The target was a bacterial hemerythrin-like domain-containing protein, or possibly one domain of it. The site lay mostly on helices, where a hydrophobic patch sat beside several basic side chains, with loops at its rim.

Target sequence: MDLFWNDRLKVGHATIDEQHRQLFAAFAAFIDACEKRRGQAQLQEVFTFLNGYTRTHFAAEEELMAAHGFLGLAAHQEQHRRFIVRLDDLQQEMATSGPTIKVLIGTTKALVYWLTEHIRDVDTRLAGFLSSSHA

The binder was a 121-residue nanobody, starting from: QVQLQESGGGLVQAGGSLRLSCAASGTIFSFYFMGWYRQAPGKEREFVAAILFGILLLYADSVKGRFTISRDNAKNTVYLQMNSLKPEDTAVYYCAVDKPDDSDDGDPDYWGQGTQVTVSS

Predicted starting complex, target first:
């Protein structure tokens, strides 16, 4: 399982690939902070990044999929919505209880799920579709 | 599903050491959360240590520097090396495993039955 950026994760679209790389970089920075006992203190910065990332990246992916008639668009949009809801729930818990170890674990679980299930599985299929449509 | 079996608990004098093991059966990927919690009589279960998703080691402040978590992926086994034990470490120790998902509140889904650690003064 690849939790760090590499060229096999590219979907073949320069903007999308750079946005994915930035997410993996943010995850690596978050893990480094956790290893240095600063993970809980970094939670607000992670949420700030993710809020901006999701708005920009999800819009770019959905527009690209719509422009090319990708039949999986609705399912992909639902995955985006569920992740946003999850992030909002974690931020609400942090606002209520502070940056606890429970929030840290939950945030890491959500990010690992996103990196392993969404980006690798669904976005790889988008890369196959885009490659087929260039001919 | 995942089943967990702890071992290695027992009675030890303060300053002593114990090594807990937790063997997991079923499908466990290296990126799963694997960790240890403990519960003393009359107290709430508390976090002790975890390997988050195969890459990150976390420790409760009360055990940092004394406890070391490690994992053998080939055996699907997680270990807790407990050194410099104190009477306050007396508790039932539970192994826990969780898979990443987008829905829960951070509590592990799979728990072992627990193993007793008693530290005498």
């Amino acid at each position: 399982m690849d939790l760090f950026w590499n060229d096999r994760l590219k979907v073949g679209h320069a903007t999308i690939d750079e946005q994915h790389r930035q997410l993996f970089a943010a995850f690596a920075a978050f893990i480094d902070a956790c290893e240095k006992r600063r993970g809980q203190a970094q939670l607000q910065e992670v949420f700030t990044f993710l809020n901006g990332y999701t708005r920009t990246h999800f819009a770019a992916e959905e527009e690209l999929m719509a422009a090319h008639g990708f039949l999986g668009l609705a399912a992909h949009q639902e995955q985006h919505r569920r992740f946003i809801v999850r992030l909002d729930d974690l931020q609400q818990e942090m606002a209520t209880s502070g940056p606890t170890i429970k929030v840290l674990i939950g945030t890491t679980k959500a990010l690992v799920y996103w990196l392993t299930e969404h980006i690798r599985d669904v976005d790889t299929r988008l890369a196959g579709f885009l490659s087929s449509s260039h001919a | 599903q995942v089943q967990l079996q702890e071992s290695g608990g027992g009675l030890v004098q303060a300053g002593g050491s114990l090594r807990l093991s937790c063997a997991a059966s079923g499908t466990i990927f290296s990126f799963y959360f694997m960790g240890w919690y403990r519960q003393a009589p009359g107290k709430e279960r508390e976090f002790v240590a975890a390997i988050l998703f195969g890459i990150l080691l976390l420790y409760a402040d009360s055990v940092k520097g004394r406890f070391t978590i490690s994992r053998d992926n080939a055996k699907n086994t997680v270990y807790l090396q407990m050194n410099s034990l104190k009477p306050e470490d007396t508790a039932v120790y539970y192994c826990a495993v969780d898979k990443p998902d987008d829905s829960d509140d951070g509590d592990p889904d799979y728990w072992g039955q627990g193993t007793q650690v008693t530290v005498s003064s």

Nothing was tested at the bench, so all structures and binding effects here are computed predictions. Numbering is sequential along each chain and follows no antibody scheme.

Initially, nanobody Phe33, Phe47, Leu52, Phe53 and Leu58 covered the target helix from Ile101 to Val112, while CDR3 aspartates paired with target Arg82, Arg86 and Lys109. Each variant was built on, and compared with, the best design so far, the incumbent.

## Variant 1: Pro100Leu

Pro100Leu, in CDR3, strengthened the modelled interaction and was carried forward. Proline had rested against target Val112 and Tyr113, whereas leucine kept only Tyr113. Nanobody Tyr32 now met target Lys109 and Asp101 formed a salt bridge to it, while Phe53 left that lysine and Phe31 left target Met1. The benefit may have come from the loops resettling once proline's backbone constraint was lifted.

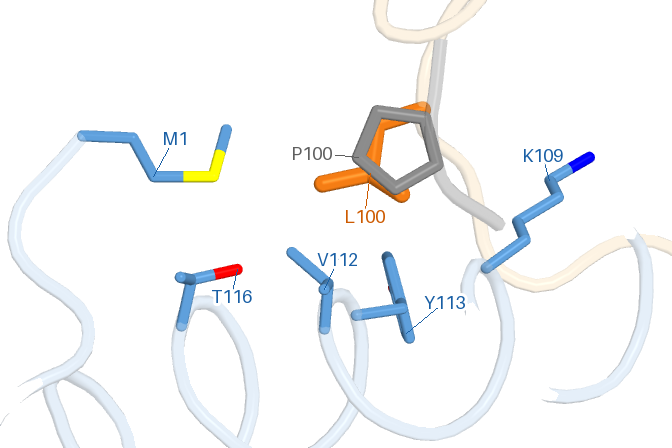
Pro100Leu, with the old side chain gray, the new one orange, and target residues including Lys109, Val112 and Tyr113 blue. Dashes in these pictures mark polar contacts in a single prediction; a bond that most other predictions lack is treated as absent in the text.

## Variant 2: Asp107Glu

Asp107Glu, also in CDR3, left the modelled interaction about the same, so the incumbent stood. The aspartate had no consistent partner, and the longer glutamate only grazed target Lys102.

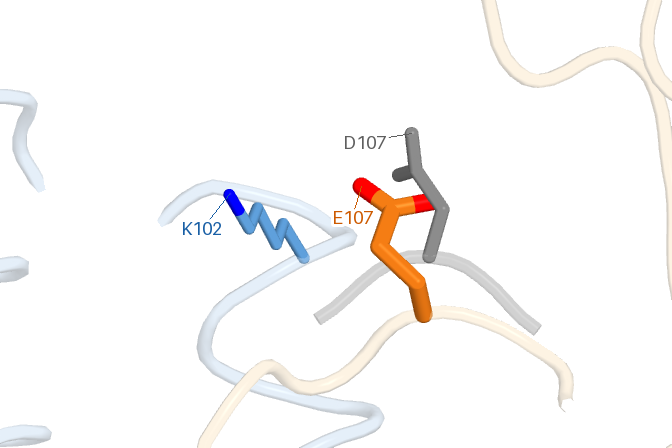
Asp107Glu with target Lys102.

## Variant 3: Phe53Ile

With Phe53Ile in CDR2, the modelled interaction hardly changed, and the edit was dropped. Isoleucine kept target Val112 and exchanged Thr108 for Leu3. Nanobody Tyr32 picked up target Thr108 and hydrogen-bonded to the backbone of Ile105 and Lys109, perhaps compensating for the missing ring.

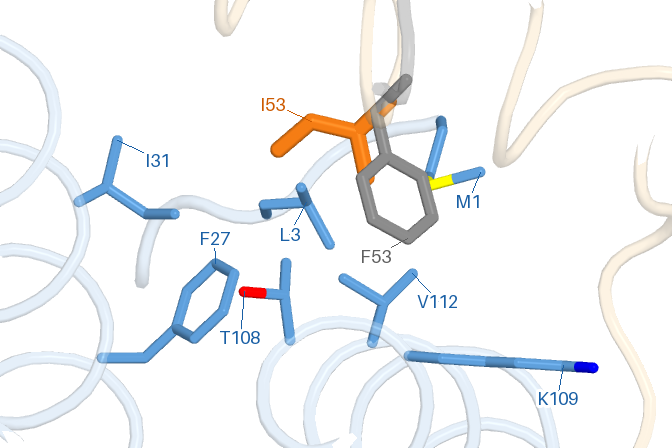
Phe53Ile among target residues including Leu3, Thr108 and Val112.

## Variant 4: Tyr32Arg and Leu56Gly

Tyr32Arg in CDR1 and Leu56Gly in CDR2 made the modelled interaction far weaker and were discarded. Residue 32 moved from target Lys109 to Met1, and glycine gave up leucine's packing against target Cys34 and Glu35, merely brushing the latter. Nanobody Asp101 also lost its salt bridge. Charge repulsion near the lysine and lost hydrophobic surface were both plausible causes, which this pair could not separate.

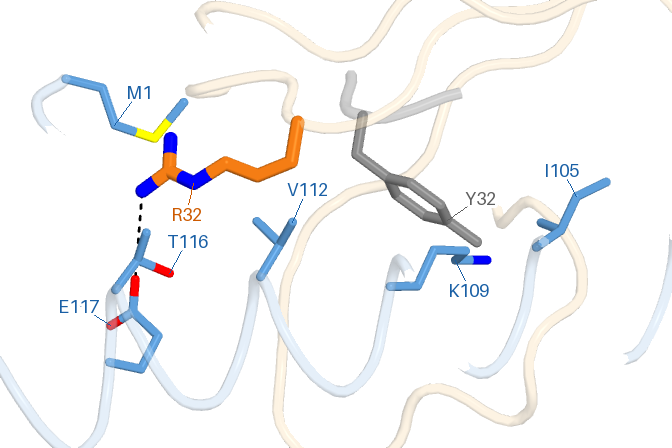
Tyr32Arg with target residues including Met1 and Lys109.

## Variant 5: Leu52Lys and Lys99Val

Combining Leu52Lys in CDR2 with Lys99Val in CDR3 weakened the modelled interaction greatly, and neither was kept. Leucine had lain against target Ile105 and Thr108, while nanobody Lys99 had only skimmed target Lys109. The variant could not be placed reliably, leaving no new contacts to interpret. A charge on the hydrophobic patch was a likely culprit, but was not tested alone.

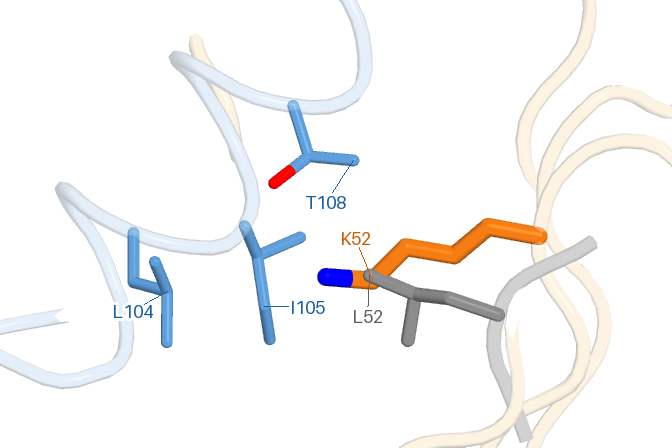
Leu52Lys with target Leu104, Ile105 and Thr108.

## Variant 6: Asp105Thr

The modelled interaction was essentially unchanged by Asp105Thr in CDR3, and the incumbent remained. Aspartate had made glancing contact with target Arg86, Gly106 and Lys109. Threonine found no lasting partner, suggesting that those contacts contributed little.

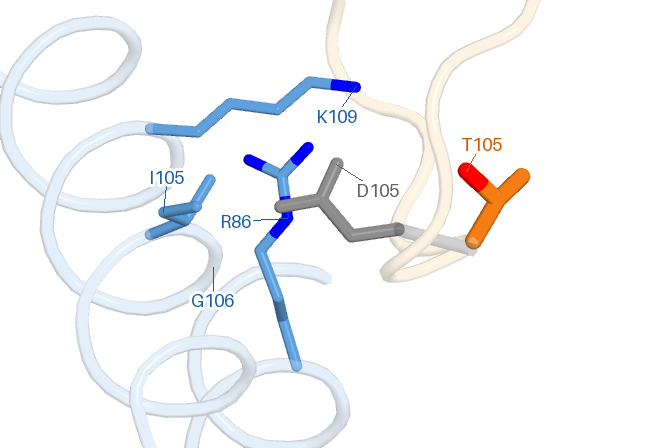
Asp105Thr with target Arg86, Ile105, Gly106 and Lys109.

## Variant 7: Tyr32Phe

Tyr32Phe gave a stronger modelled interaction and joined Pro100Leu in the incumbent. The ring stayed on target Lys109 and added Thr108. Nanobody Phe53 also reached target Leu3, and framework Lys64 no longer crowded the like-charged target Arg37. Without its hydroxyl, the ring probably sat more comfortably against the threonine's methyl group and the lysine's aliphatic stem.

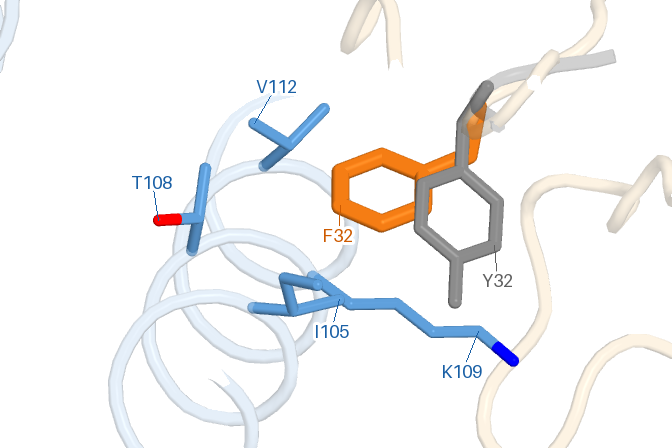
Tyr32Phe with target Ile105, Thr108, Lys109 and Val112.

## Variant 8: Phe33Asn and Leu56Ile

Phe33Asn in CDR1, together with Leu56Ile, weakened the modelled interaction, and both were set aside. Asparagine scarcely reached target Ile105, which phenylalanine had covered, while residue 56 kept target Glu35 and traded Cys34 for Ile31. Nanobody Phe32 also came off target Thr108 and Lys109. Losing the ring at 33 may have unseated its neighbour, although the isoleucine could have contributed.

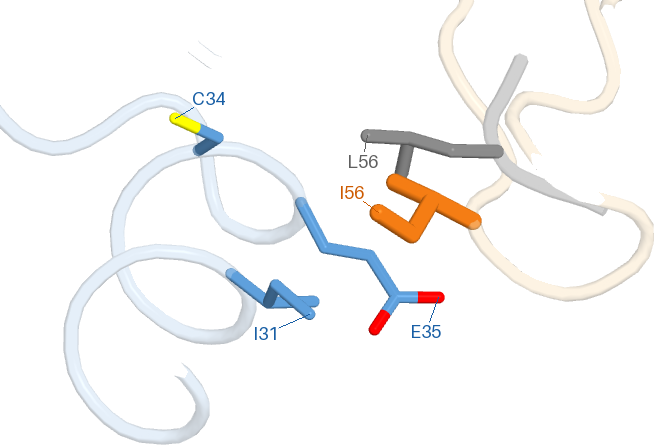
Leu56Ile with target Ile31, Cys34 and Glu35.

## Variant 9: Ser103Met

Ser103Met in CDR3 made no appreciable difference to the modelled interaction and was not adopted. Serine's hydrogen bond to target Lys109 gave way to packing against Arg82, Phe83, Ala110 and Tyr113, plus a backbone hydrogen bond to Arg86. Meanwhile, nanobody Asp102 left target Arg82 and Tyr113 and replaced Asp101 as a partner for Lys109. The gains and losses apparently cancelled.

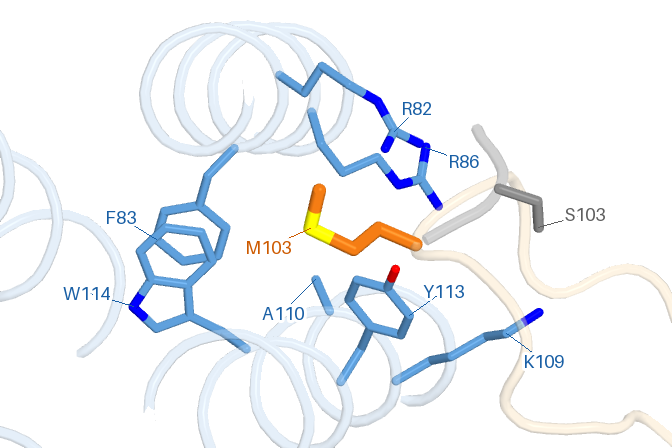
Ser103Met among target residues including Arg82, Phe83, Arg86, Lys109 and Tyr113.

## Variant 10: Gly106Val

After Gly106Val in CDR3, the modelled interaction stayed roughly level, so glycine was retained. Valine reached target Lys102 and Gly106 from a position that had lacked stable contacts. The contacts did not explain why this added packing brought no gain.

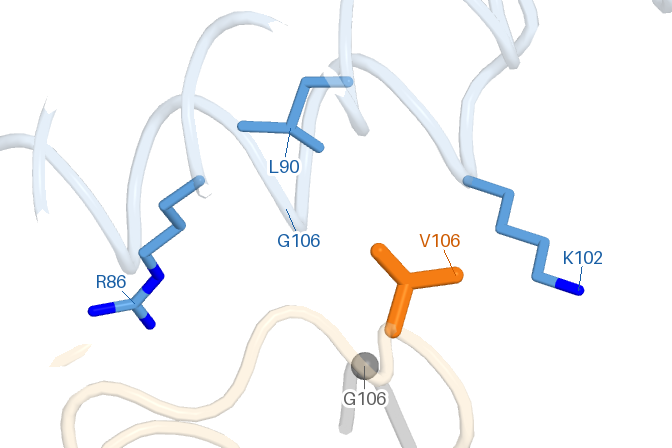
Nanobody Gly106Val with target Arg86, Leu90, Lys102 and Gly106.

## Variant 11: Phe32Val and Asp105Ala

Pairing Phe32Val with Asp105Ala produced a weaker modelled interaction, and the incumbent stayed. Valine lost the ring's hold on target Thr108 and Lys109, while residue 105 shifted its faint contact from target Lys109 to Leu90 and Gly106. Nanobody Asp101 and Ser103 both released the lysine. Since position 105 had tolerated threonine, valine was the likelier cause, though it was not isolated.

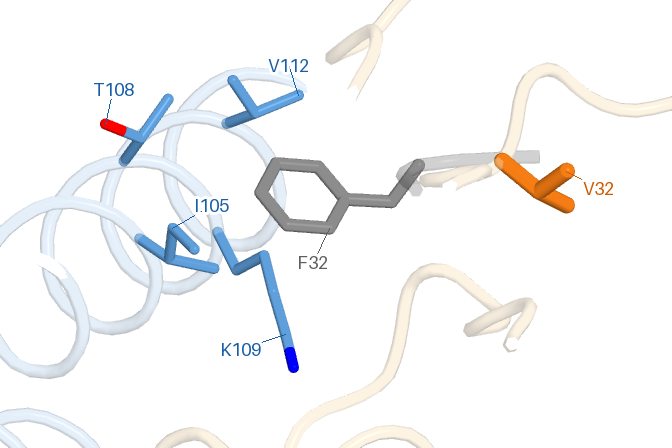
Phe32Val with target Ile105, Thr108, Lys109 and Val112.

## Variant 12: Ile55Arg and Asp104Glu

With Ile55Arg in CDR2 and Asp104Glu in CDR3, the modelled interaction grew stronger, and both entered the incumbent. Isoleucine had by then no regular partner, whereas arginine lay against target Phe4, a pairing that can offer cation–π attraction. Residue 104 went from brushing target Arg86 to sitting near the like-charged Asp89, and nanobody Lys64 again approached target Arg37. The arginine contact looked the more favorable change, but neither edit could be credited alone.

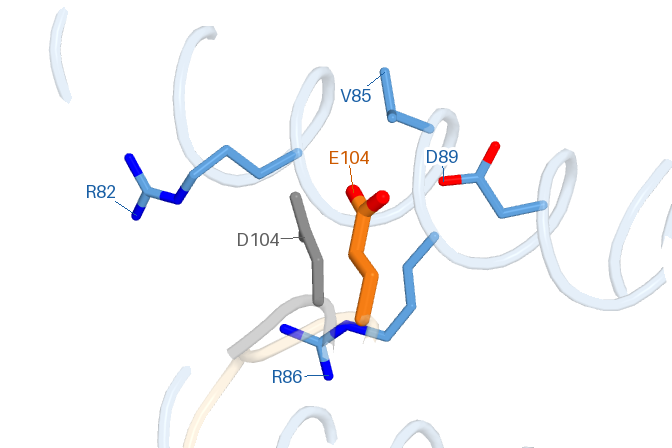
Asp104Glu with target Arg82, Val85, Arg86 and Asp89.

## Variant 13: Phe32Gln

Phe32Gln sharply weakened the modelled interaction and was rejected. The incumbent's ring spanned target Thr108, Lys109 and Val112, but glutamine only grazed Met1. Nanobody Phe53 shifted from target Leu3 and Ile31 toward Lys109, and Asp101 lost its salt bridge. A polar amide seemed a poor match for this largely nonpolar surface.

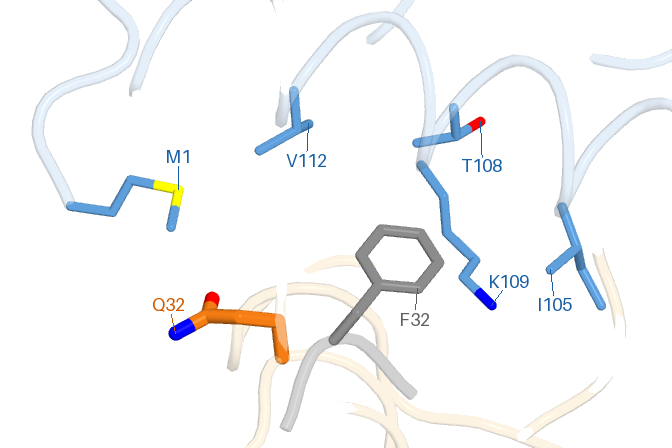
Phe32Gln with target residues including Met1, Thr108, Lys109 and Val112.

## Variant 14: Phe32Ser

With Phe32Ser, the modelled interaction became much weaker, so phenylalanine stayed. Of the ring's contacts, serine retained just a light touch on target Lys109. Nanobody Phe53 again left target Leu3 and Ile31, and Leu100 lost target Val112, suggesting that the ring had also supported the surrounding packing.

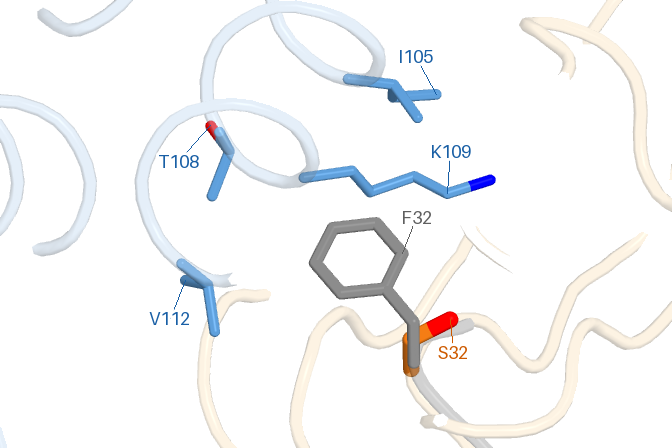
Phe32Ser with target Ile105, Thr108, Lys109 and Val112.

## Variant 15: Phe32Ile

Phe32Ile made the modelled interaction weaker and was not kept. Isoleucine held target Lys109 and Val112 but missed Thr108, and nanobody Asp101 and Ser103 lost their polar links to the lysine. Hydrophobic bulk apparently preserved more than glutamine or serine had, without replacing the flat ring.

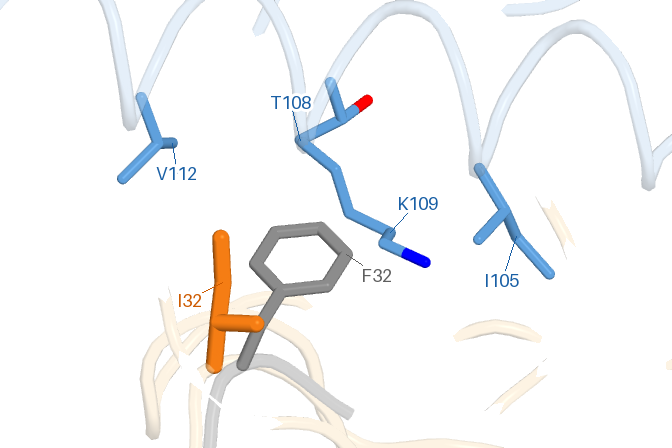
Phe32Ile with target Ile105, Thr108, Lys109 and Val112.

## The final design and the target's preferences

The best design was variant 12, carrying Tyr32Phe, Ile55Arg, Pro100Leu and Asp104Glu. Its modelled interaction was far stronger than the starting design's, and its interface was confidently predicted.

Final sequence: QVQLQESGGGLVQAGGSLRLSCAASGTIFSFFFMGWYRQAPGKEREFVAAILFGRLLLYADSVKGRFTISRDNAKNTVYLQMNSLKPEDTAVYYCAVDKLDDSEDGDPDYWGQGTQVTVSS

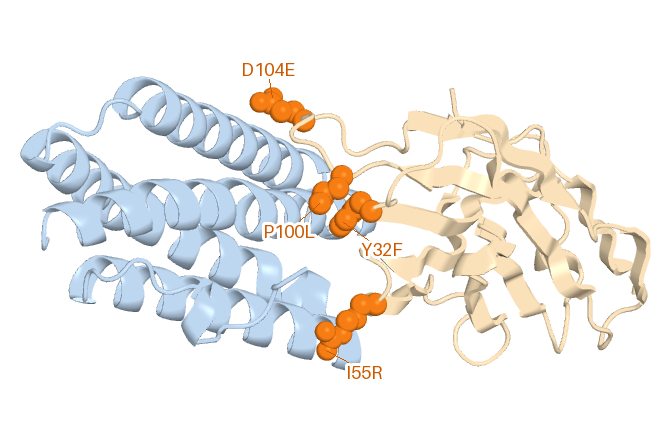
The final complex, with the target pale blue, the nanobody pale orange, and side chains differing from the start as orange spheres.

The predictions favored a hydrophobic centre, most clearly phenylalanine at nanobody position 32, over target Thr108, Lys109 and Val112. Nanobody Phe33, Phe47, Leu52 and Leu58 continued that cover toward target Ile101, and Leu56 met target Cys34 and Glu35, although none was edited alone. Position 53 accepted phenylalanine or isoleucine, and position 100 preferred leucine to proline.

Around that centre, the favored design offered polar partners to the basic residues: nanobody Asp98, Asp101 and Ser103 to target Lys109, Asp102 to target Arg82, and Asp107 to target Lys102. Nanobody Arg55 and Glu104 were favored as a pair.

The predictions argued against small, polar or branched aliphatic replacements for Phe32. On the less certain evidence of paired edits, they also disfavored positive charge at 32 or 52 and loss of hydrophobic bulk at 33 or 56. Extra packing from 103 or 106 brought no predicted advantage.